Designing a minibinder against a Flavobacteriales serine hydrolase domain-containing protein

The target is a serine hydrolase domain-containing protein from Flavobacteriales.

Target sequence: MANEATQQKLNTQTVFELASVSKQFTAMGIVLLAKQGKLNYDDKMSKYIPELSFYGDITIRHLLHHTAGLPDYMALFEQHWDKTKFAVNQDIVNLMATHQPAVLFQPNEKYEYSNTGYALLGLIIEKASKNPFLPI

Starting binder sequence: SLAAELMSEIRELERFPFPELRRAAREFRREVRRNINDERRLERLAERFLRRLRRILRDLQREIRRQQQ

In silico complex, binder last:
Amino acid sequence: MANEATQQKLNTQTVFELASVSKQFTAMGIVLLAKQGKLNYDDKMSKYIPELSFYGDITIRHLLHHTAGLPDYMALFEQHWDKTKFAVNQDIVNLMATHQPAVLFQPNEKYEYSNTGYALLGLIIEKASKNPFLPI
Amino acid sequence: SLAAELMSEIRELERFPFPELRRAAREFRREVRRNINDERRLERLAERFLRRLRRILRDLQREIRRQQQ
Repeated sequence: MANEATQQKLNTQTVFELASVSKQFTAMGIVLLAKQGKLNYDDKMSKYIPELSFYGDITIRHLLHHTAGLPDYMALFEQHWDKTKFAVNQDIVNLMATHQPAVLFQPNEKYEYSNTGYALLGLIIEKASKNPFLPI
Repeated sequence: SLAAELMSEIRELERFPFPELRRAAREFRREVRRNINDERRLERLAERFLRRLRRILRDLQREIRRQQQ
């Protein structure tokens, strides 16, 4: 099958750019909820996701800025997830709570781009916006 | 200010090579400019835009999966 540069660029570059758009959507959602007083940037992650309270003092700000030190959830899915099932963000929480993977570093110690952190922010938006007049 | 924060995010969204996203972002930018001093209306507009953006993202993800088959 011939790979046209346009189609391959759309597939490969589109996947990368879509992940970046998803993070901008998530960040905008957090900004709006903070402005509305529905959450604070310094709230602990565990306020919204109590199943992960063993991770201690990770805050929404740490998640936003890629400084939380959370491990990559993809490894958990490769090792423990039935590939025939459709996964949602709560499944990330469930696997992390079950297997308790170690943090990579303490909050604010380093910067490391985190898909895990932004998936958890997405779930935090859902939990914080359960007001009937806030769509997400 | 909410308007300034929204404009910053809109600028990043307009850089992506997705026509429907760019159009939605430009329309939202005009709405923010027209309402720069009405924070309550900006919040309602931002909520509506986030719903539109979520739909656009979902459609793009489905299109990518379709092309990978």

All structures and changes in binding described here are computed, not measured.

1. The binder's Leu60, in its third helix, rests against the target's Leu18. Say whether Leu60→Phe raises predicted binding. It doesn't; it lowers it. The model cannot place this candidate reliably on the target, so its contacts are unknown. An aromatic ring may be too bulky for the space beside Leu18. The starting design remains the baseline.

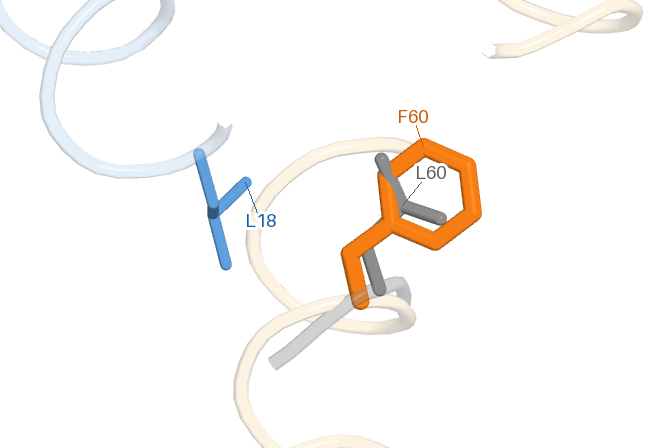
Leu60→Phe near the target's Leu18, laid onto the baseline's pose, with the old side chain gray, the new one orange and target residues blue. The close-ups each come from a single predicted structure, whose polar contacts are dashed; some don't hold up in repeat predictions, and the text doesn't count them.

2. Glu5, in the binder's first helix, touches the target's Val31, while Ile64, in the third, touches the target's Val15 and Leu18. Do Glu5→Val and Ile64→Gln together make the binder stick better in the model? No, predicted binding stays roughly where it was. Both new residues keep the same partners. Elsewhere, the binder's Glu9 gains a hydrogen bond to the target's Gln24, while its Leu6 and Leu57 lose touch with the target's Met28 and Phe25, respectively. Both positions may be tolerant, or the effects may cancel. Neither change is kept.

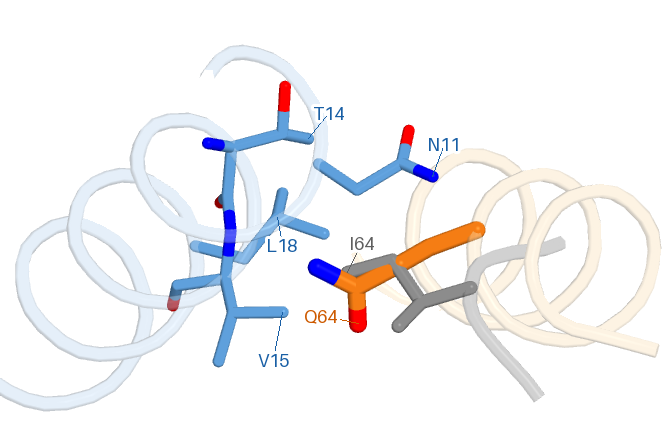
Ile64→Gln with the target's Asn11, Thr14, Val15 and Leu18.

3. Leu53, in the binder's third helix, lies against the target's Phe25. Is this binder improved by Leu53→Asp? It appears not; predicted binding worsens, and no dependable pose emerges. Aspartate is short and charged, and burying it against a phenyl ring would probably cost it its water with nothing in return. Leu53 stays.

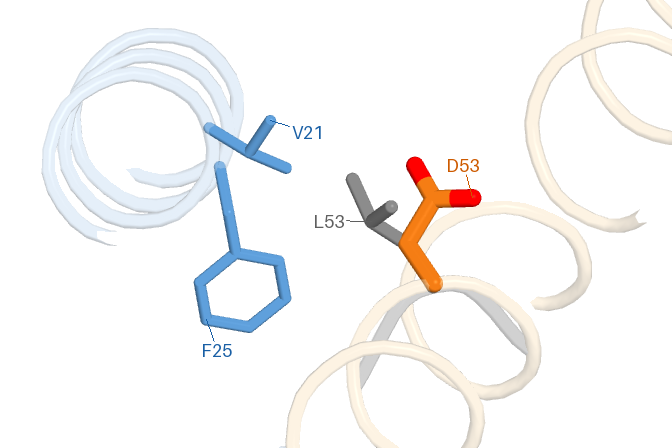
Leu53→Asp, laid onto the baseline's pose, with the target's Val21 and Phe25.

4. One helical turn earlier, the binder's Phe49 contacts the target's Met28. Say whether Phe49→Leu raises predicted binding. It doesn't; it lowers it, leaving the binder's placement uncertain. Methionine often sits well against an aromatic face, and leucine, though hydrophobic, may be too small to replace the ring. The change is dropped.

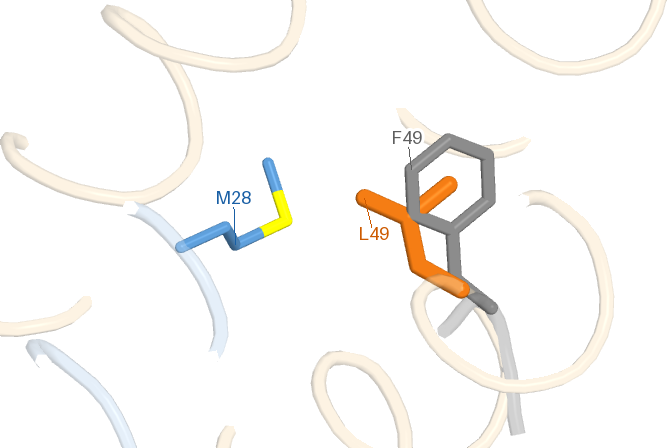
Leu in place of Phe49, laid onto the baseline's pose, with the target's Met28.

5. The baseline still has Phe49 against the target's Met28. Does Phe49→Ser make the binder stick better in the model? No, it makes predicted binding worse, again without a trustworthy pose. Small, polar serine would leave Met28 largely uncovered. Taken with the leucine result, this suggests that the position needs the size or shape of the ring, which is retained.

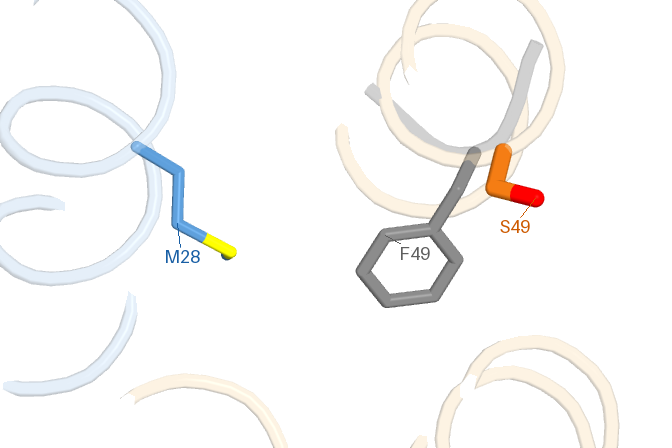
Phe49→Ser with the target's Met28.

6. The binder's Pro17, in the loop after its first helix, touches the target's Glu17. Is this binder improved by Pro17→Asn? It appears not; predicted binding hardly changes. Asparagine only grazes the glutamate, which suggests that neither the original contact nor proline's stiffness contributes much. The baseline is unchanged.

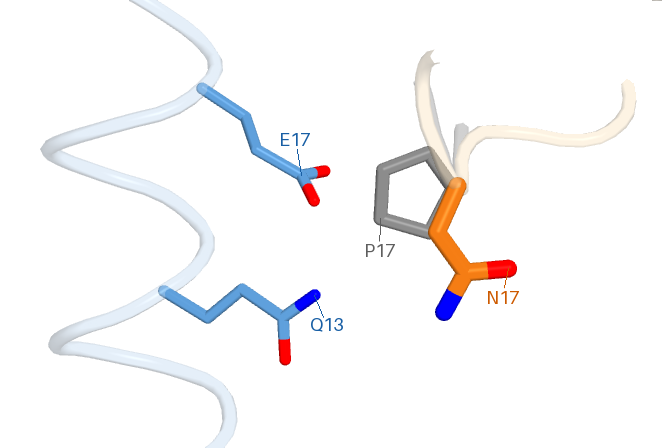
Pro17→Asn with the target's Gln13 and Glu17.

7. The binder's Leu53 still has the target's Phe25 as its partner. Say whether Leu53→Phe raises predicted binding. It does, by a large margin. Phe53 keeps Phe25 and also reaches the target's Val21, although the binder's Leu6 loses contact with the target's Met28. The larger ring probably fills nonpolar space that leucine leaves open, and it offers Phe25 an aromatic neighbor. This candidate becomes the baseline.

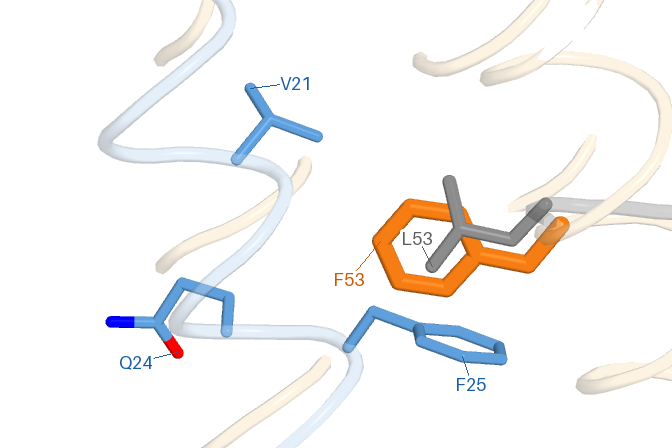
Leu53→Phe with the target's Val21, Gln24 and Phe25.

8. The binder's Phe53 now spans the target's Val21 and Phe25. Does Phe53→Ile make the binder stick better in the model? No, it makes predicted binding far worse, and the complex can no longer be modelled with confidence. Isoleucine is hydrophobic but shorter, and it branches close to the backbone. Since leucine also trails phenylalanine, reach and a flat face seem to matter here. Phe53 stays.

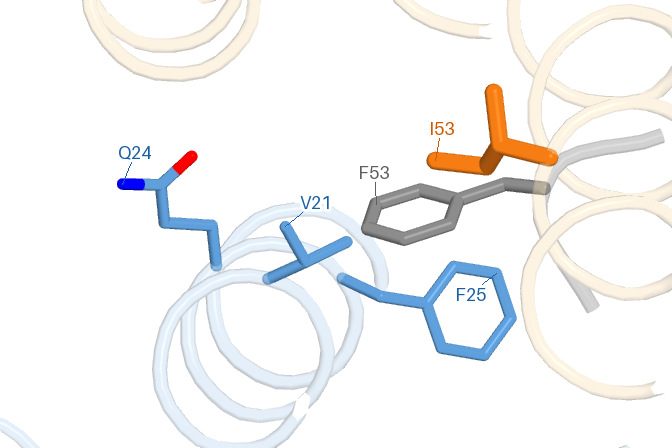
Phe53→Ile with the target's Val21, Gln24 and Phe25.

9. The binder's Leu60 continues to rest on the target's Leu18. Is this binder improved by Leu60→Val? It appears not; predicted binding worsens. Val60 still touches Leu18, but the binder's Leu21 and Leu57 both lose the target's Val21. A shorter side chain may alter how the helix seats. With phenylalanine also unfavorable, leucine looks the best-sized of those tried, and it is kept.

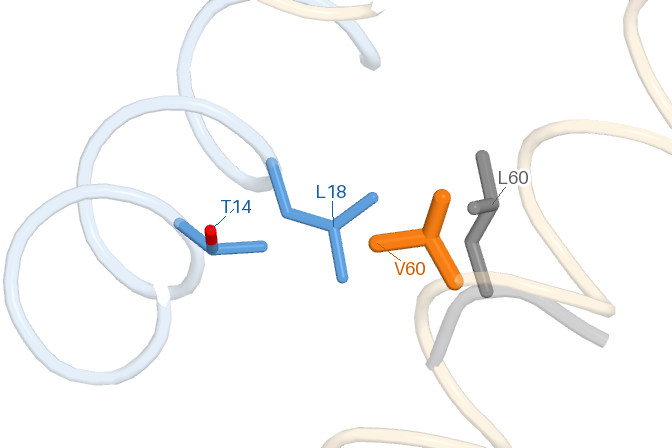
Leu60→Val with the target's Thr14 and Leu18.

10. Glu9, in the binder's first helix, touches the target's Met28, and Glu47, in the third, hydrogen-bonds to the target's Gln36. Say whether Glu9→Leu with Glu47→Val raises predicted binding. It doesn't; it lowers it sharply, and the model finds no convincing arrangement. Valine's side chain cannot hydrogen-bond to Gln36 and is a weaker helix former, but the loss cannot be assigned to either change alone. Both are discarded.

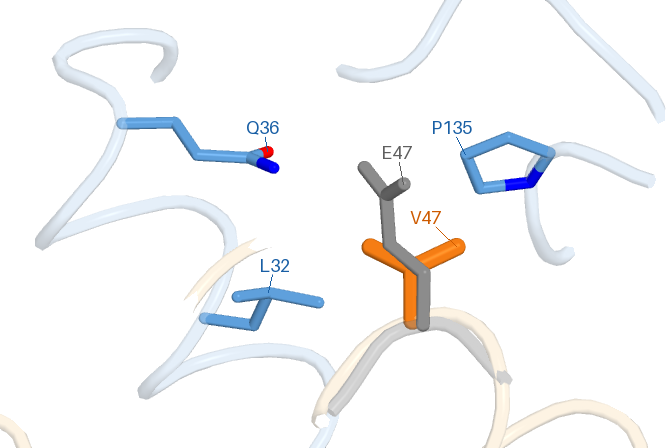
Glu47→Val, laid onto the baseline's pose, with the target's Leu32, Gln36 and Pro135.

11. Leu57, in the binder's third helix, lies against the target's Val21 and Phe25. Does Leu57→Gln make the binder stick better in the model? No, it makes predicted binding far worse, with no reliable pose to inspect. The likely problem is a polar amide on a hydrophobic patch that offers it few hydrogen-bonding partners. The baseline keeps Leu57.

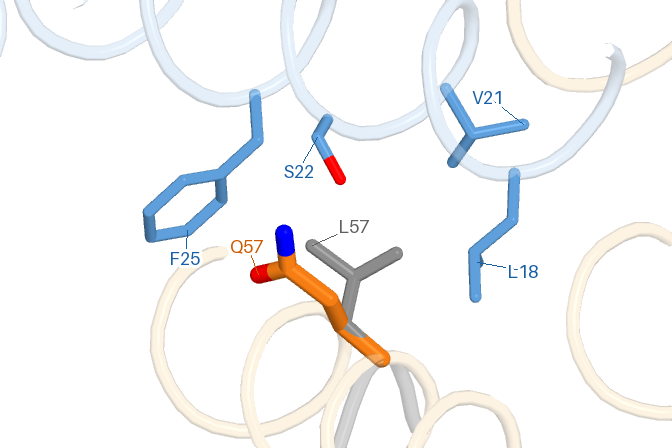
Leu57→Gln, laid onto the baseline's pose, with the target's Leu18, Val21, Ser22 and Phe25.

12. Ala46, in the binder's third helix, touches the target's Leu32. Is this binder improved by Ala46→Thr? It appears so; predicted binding rises. The binder shifts on the target, yet Thr46 makes no consistent contact with it. The extra bulk may favor a different seating, but the contacts do not explain the gain. Thr46 joins the baseline.

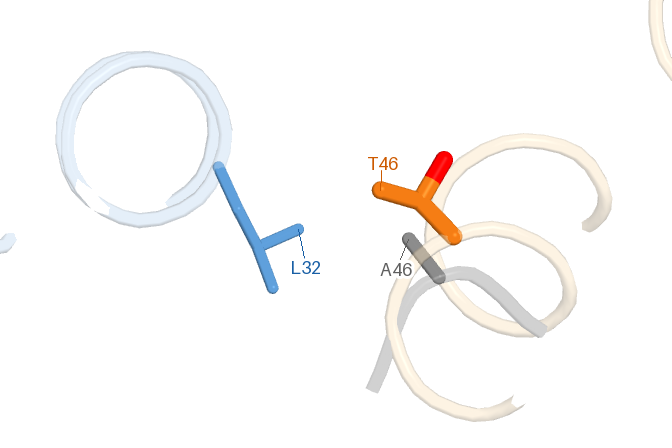
Ala46→Thr with the target's Leu32.

13. The binder's loop residue Phe16 touches the target's Glu17, Ser20 and Val21 in the starting design, but has no stable partner in the current baseline. Say whether Phe16→Lys raises predicted binding. It does. The pose moves again, and Lys16 forms a salt bridge with Glu17, hydrogen-bonds to Ser20 and lies against Val21. The binder's Leu6 also picks up the target's Met28 and Val31, and its Glu9 gains a backbone hydrogen bond with the target's Gln24. Lysine plausibly suits this mixed surface because its charged tip meets polar groups while its carbon chain covers the valine. The change is carried forward.

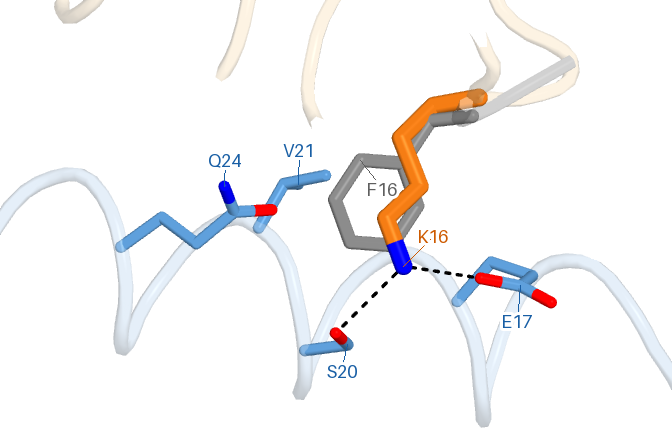
Phe16→Lys with the target's Glu17, Ser20, Val21 and Gln24.

14. Glu43, in the binder's third helix, contacts the target's Leu32. Does Glu43→Ile make the binder stick better in the model? No, predicted binding stays about level. Ile43 touches Leu32 and adds the target's Gln36, while the binder's Leu6 loses the target's Val31. This spot may be exposed enough that a hydrophobic side chain earns little. Glu43 remains.

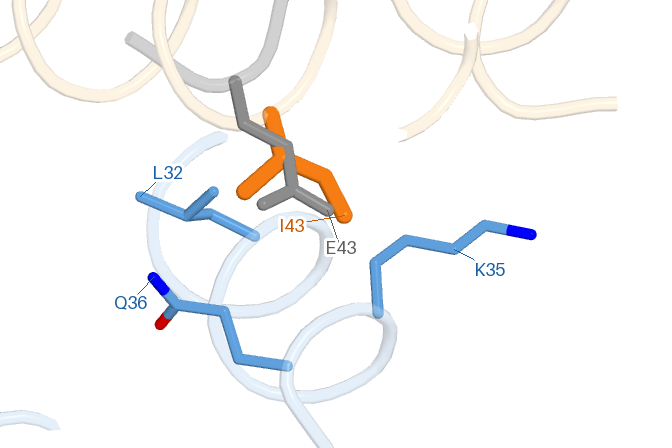
Glu43→Ile with the target's Leu32, Lys35 and Gln36.

15. In the current pose, the binder's Leu57 touches the target's Phe25. Is this binder improved by Leu57→Ile? It appears not; the prediction is much the same. Ile57 reaches the target's Leu18 and Val21 as well as Phe25, so more contacts need not mean better predicted binding. Given the glutamine result, nonpolar character seems to matter more here than exact branching. Leu57 stays.

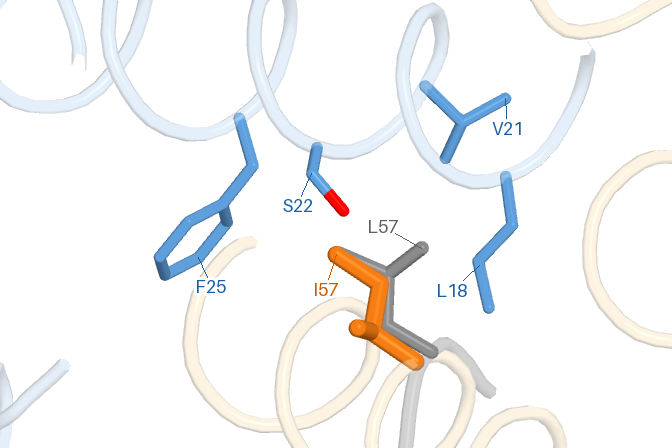
Leu57→Ile with the target's Leu18, Val21, Ser22 and Phe25.

16. In the binder's first helix, Leu2 touches the target's Lys35, while Glu9 touches the target's Met28 and hydrogen-bonds with its Gln24. Say whether Leu2→Phe with Glu9→Phe raises predicted binding. It does. On the target, Phe2 covers Val31, Leu32 and Lys35, and Phe9 covers Ala27, Met28 and Val31. Glu9's hydrogen bonds disappear, the binder's Leu6 loses Met28 and Val31, and its Leu13 loses the target's Val21. Broad rings on this mostly nonpolar stretch probably outweigh those losses, though neither can be credited separately. Both enter the baseline.

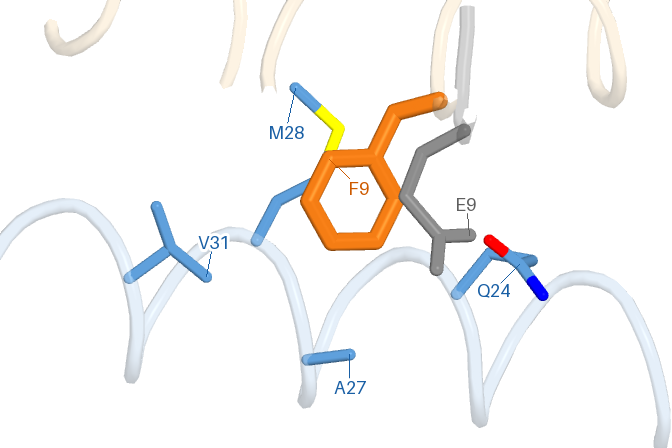
Glu9→Phe with the target's Gln24, Ala27, Met28 and Val31.

17. Between those rings, the binder's Glu5 touches the target's Val31. Does Glu5→Gln make the binder stick better in the model? No, predicted binding stays roughly where it was. Gln5 keeps the same contact. As with the earlier valine, this suggests that the contact relies on side-chain carbons and has little need of the charge. The change is not kept.

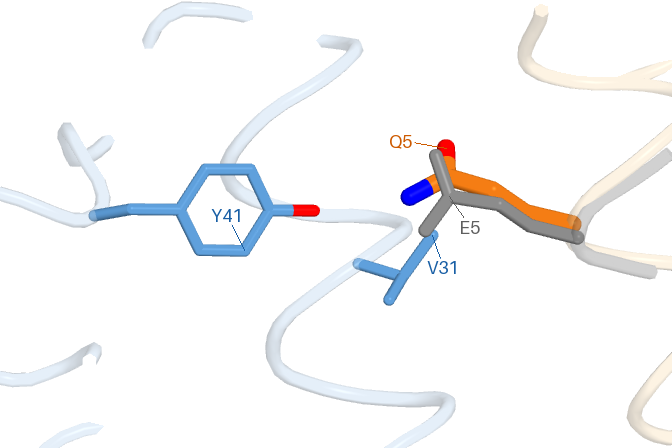
Glu5→Gln with the target's Val31 and Tyr41.

18. Leu21, in the binder's second helix, touches the target's Val21, and the binder's Leu60 touches the target's Leu18. Is this binder improved by Leu21→Ile with Leu60→Val? It appears not; predicted binding worsens. Ile21 keeps its partner, but Val60 only brushes Leu18. The binder's Arg54 gains the target's Phe133, while its Leu13, Glu47 and Phe53 lose the target's Gln24, Gln36 and Met28, respectively. Val60 is unfavorable on its own in candidate 9, making it the likelier cause, and the effect of Ile21 is unresolved. Neither is kept.

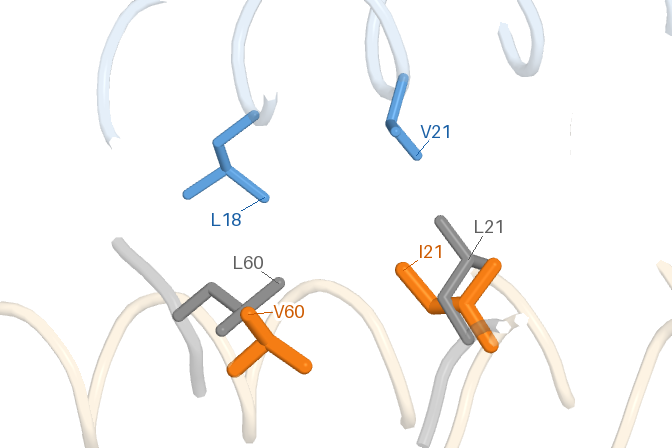
Leu60→Val and Leu21→Ile with the target's Leu18 and Val21.

The best design overall is candidate 16, which carries Leu2→Phe, Glu9→Phe, Phe16→Lys, Ala46→Thr and Leu53→Phe. It is predicted to bind far better than the starting design, with a confidently modelled interface.

Final binder sequence: SFAAELMSFIRELERKPFPELRRAAREFRREVRRNINDERRLERLTERFLRRFRRILRDLQREIRRQQQ

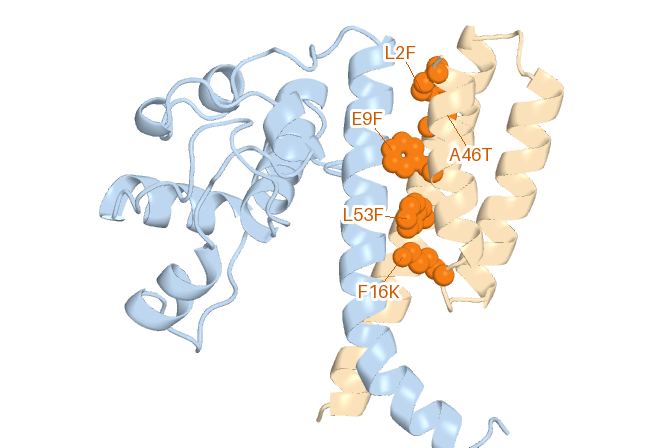
The final complex, with the target pale blue, the binder pale orange and side chains that differ from the start shown as orange spheres.

The predictions favor a binder that covers the target's hydrophobic helical surface, especially Leu18, Val21, Phe25 and Met28. On the binder, this calls for phenylalanine at 49 and 53, leucine or isoleucine at 57, and leucine at 60. Phenylalanines at 2 and 9, supported only as a pair, extend the cover across the target's Ala27, Val31 and Leu32. At the polar edge, the predictions favor lysine at binder position 16, facing the target's Glu17 and Ser20. They also favor threonine at 46, which touches the target's Leu32 in the final model, though the reason is unclear.

Binder positions 5, 17, 43 and 64 appear tolerant of the changes tried. The predictions argue against polar side chains at 49, 53 and 57, smaller hydrophobic ones in place of the rings at 49 and 53, phenylalanine or valine at 60, and the combination of Leu9 with Val47.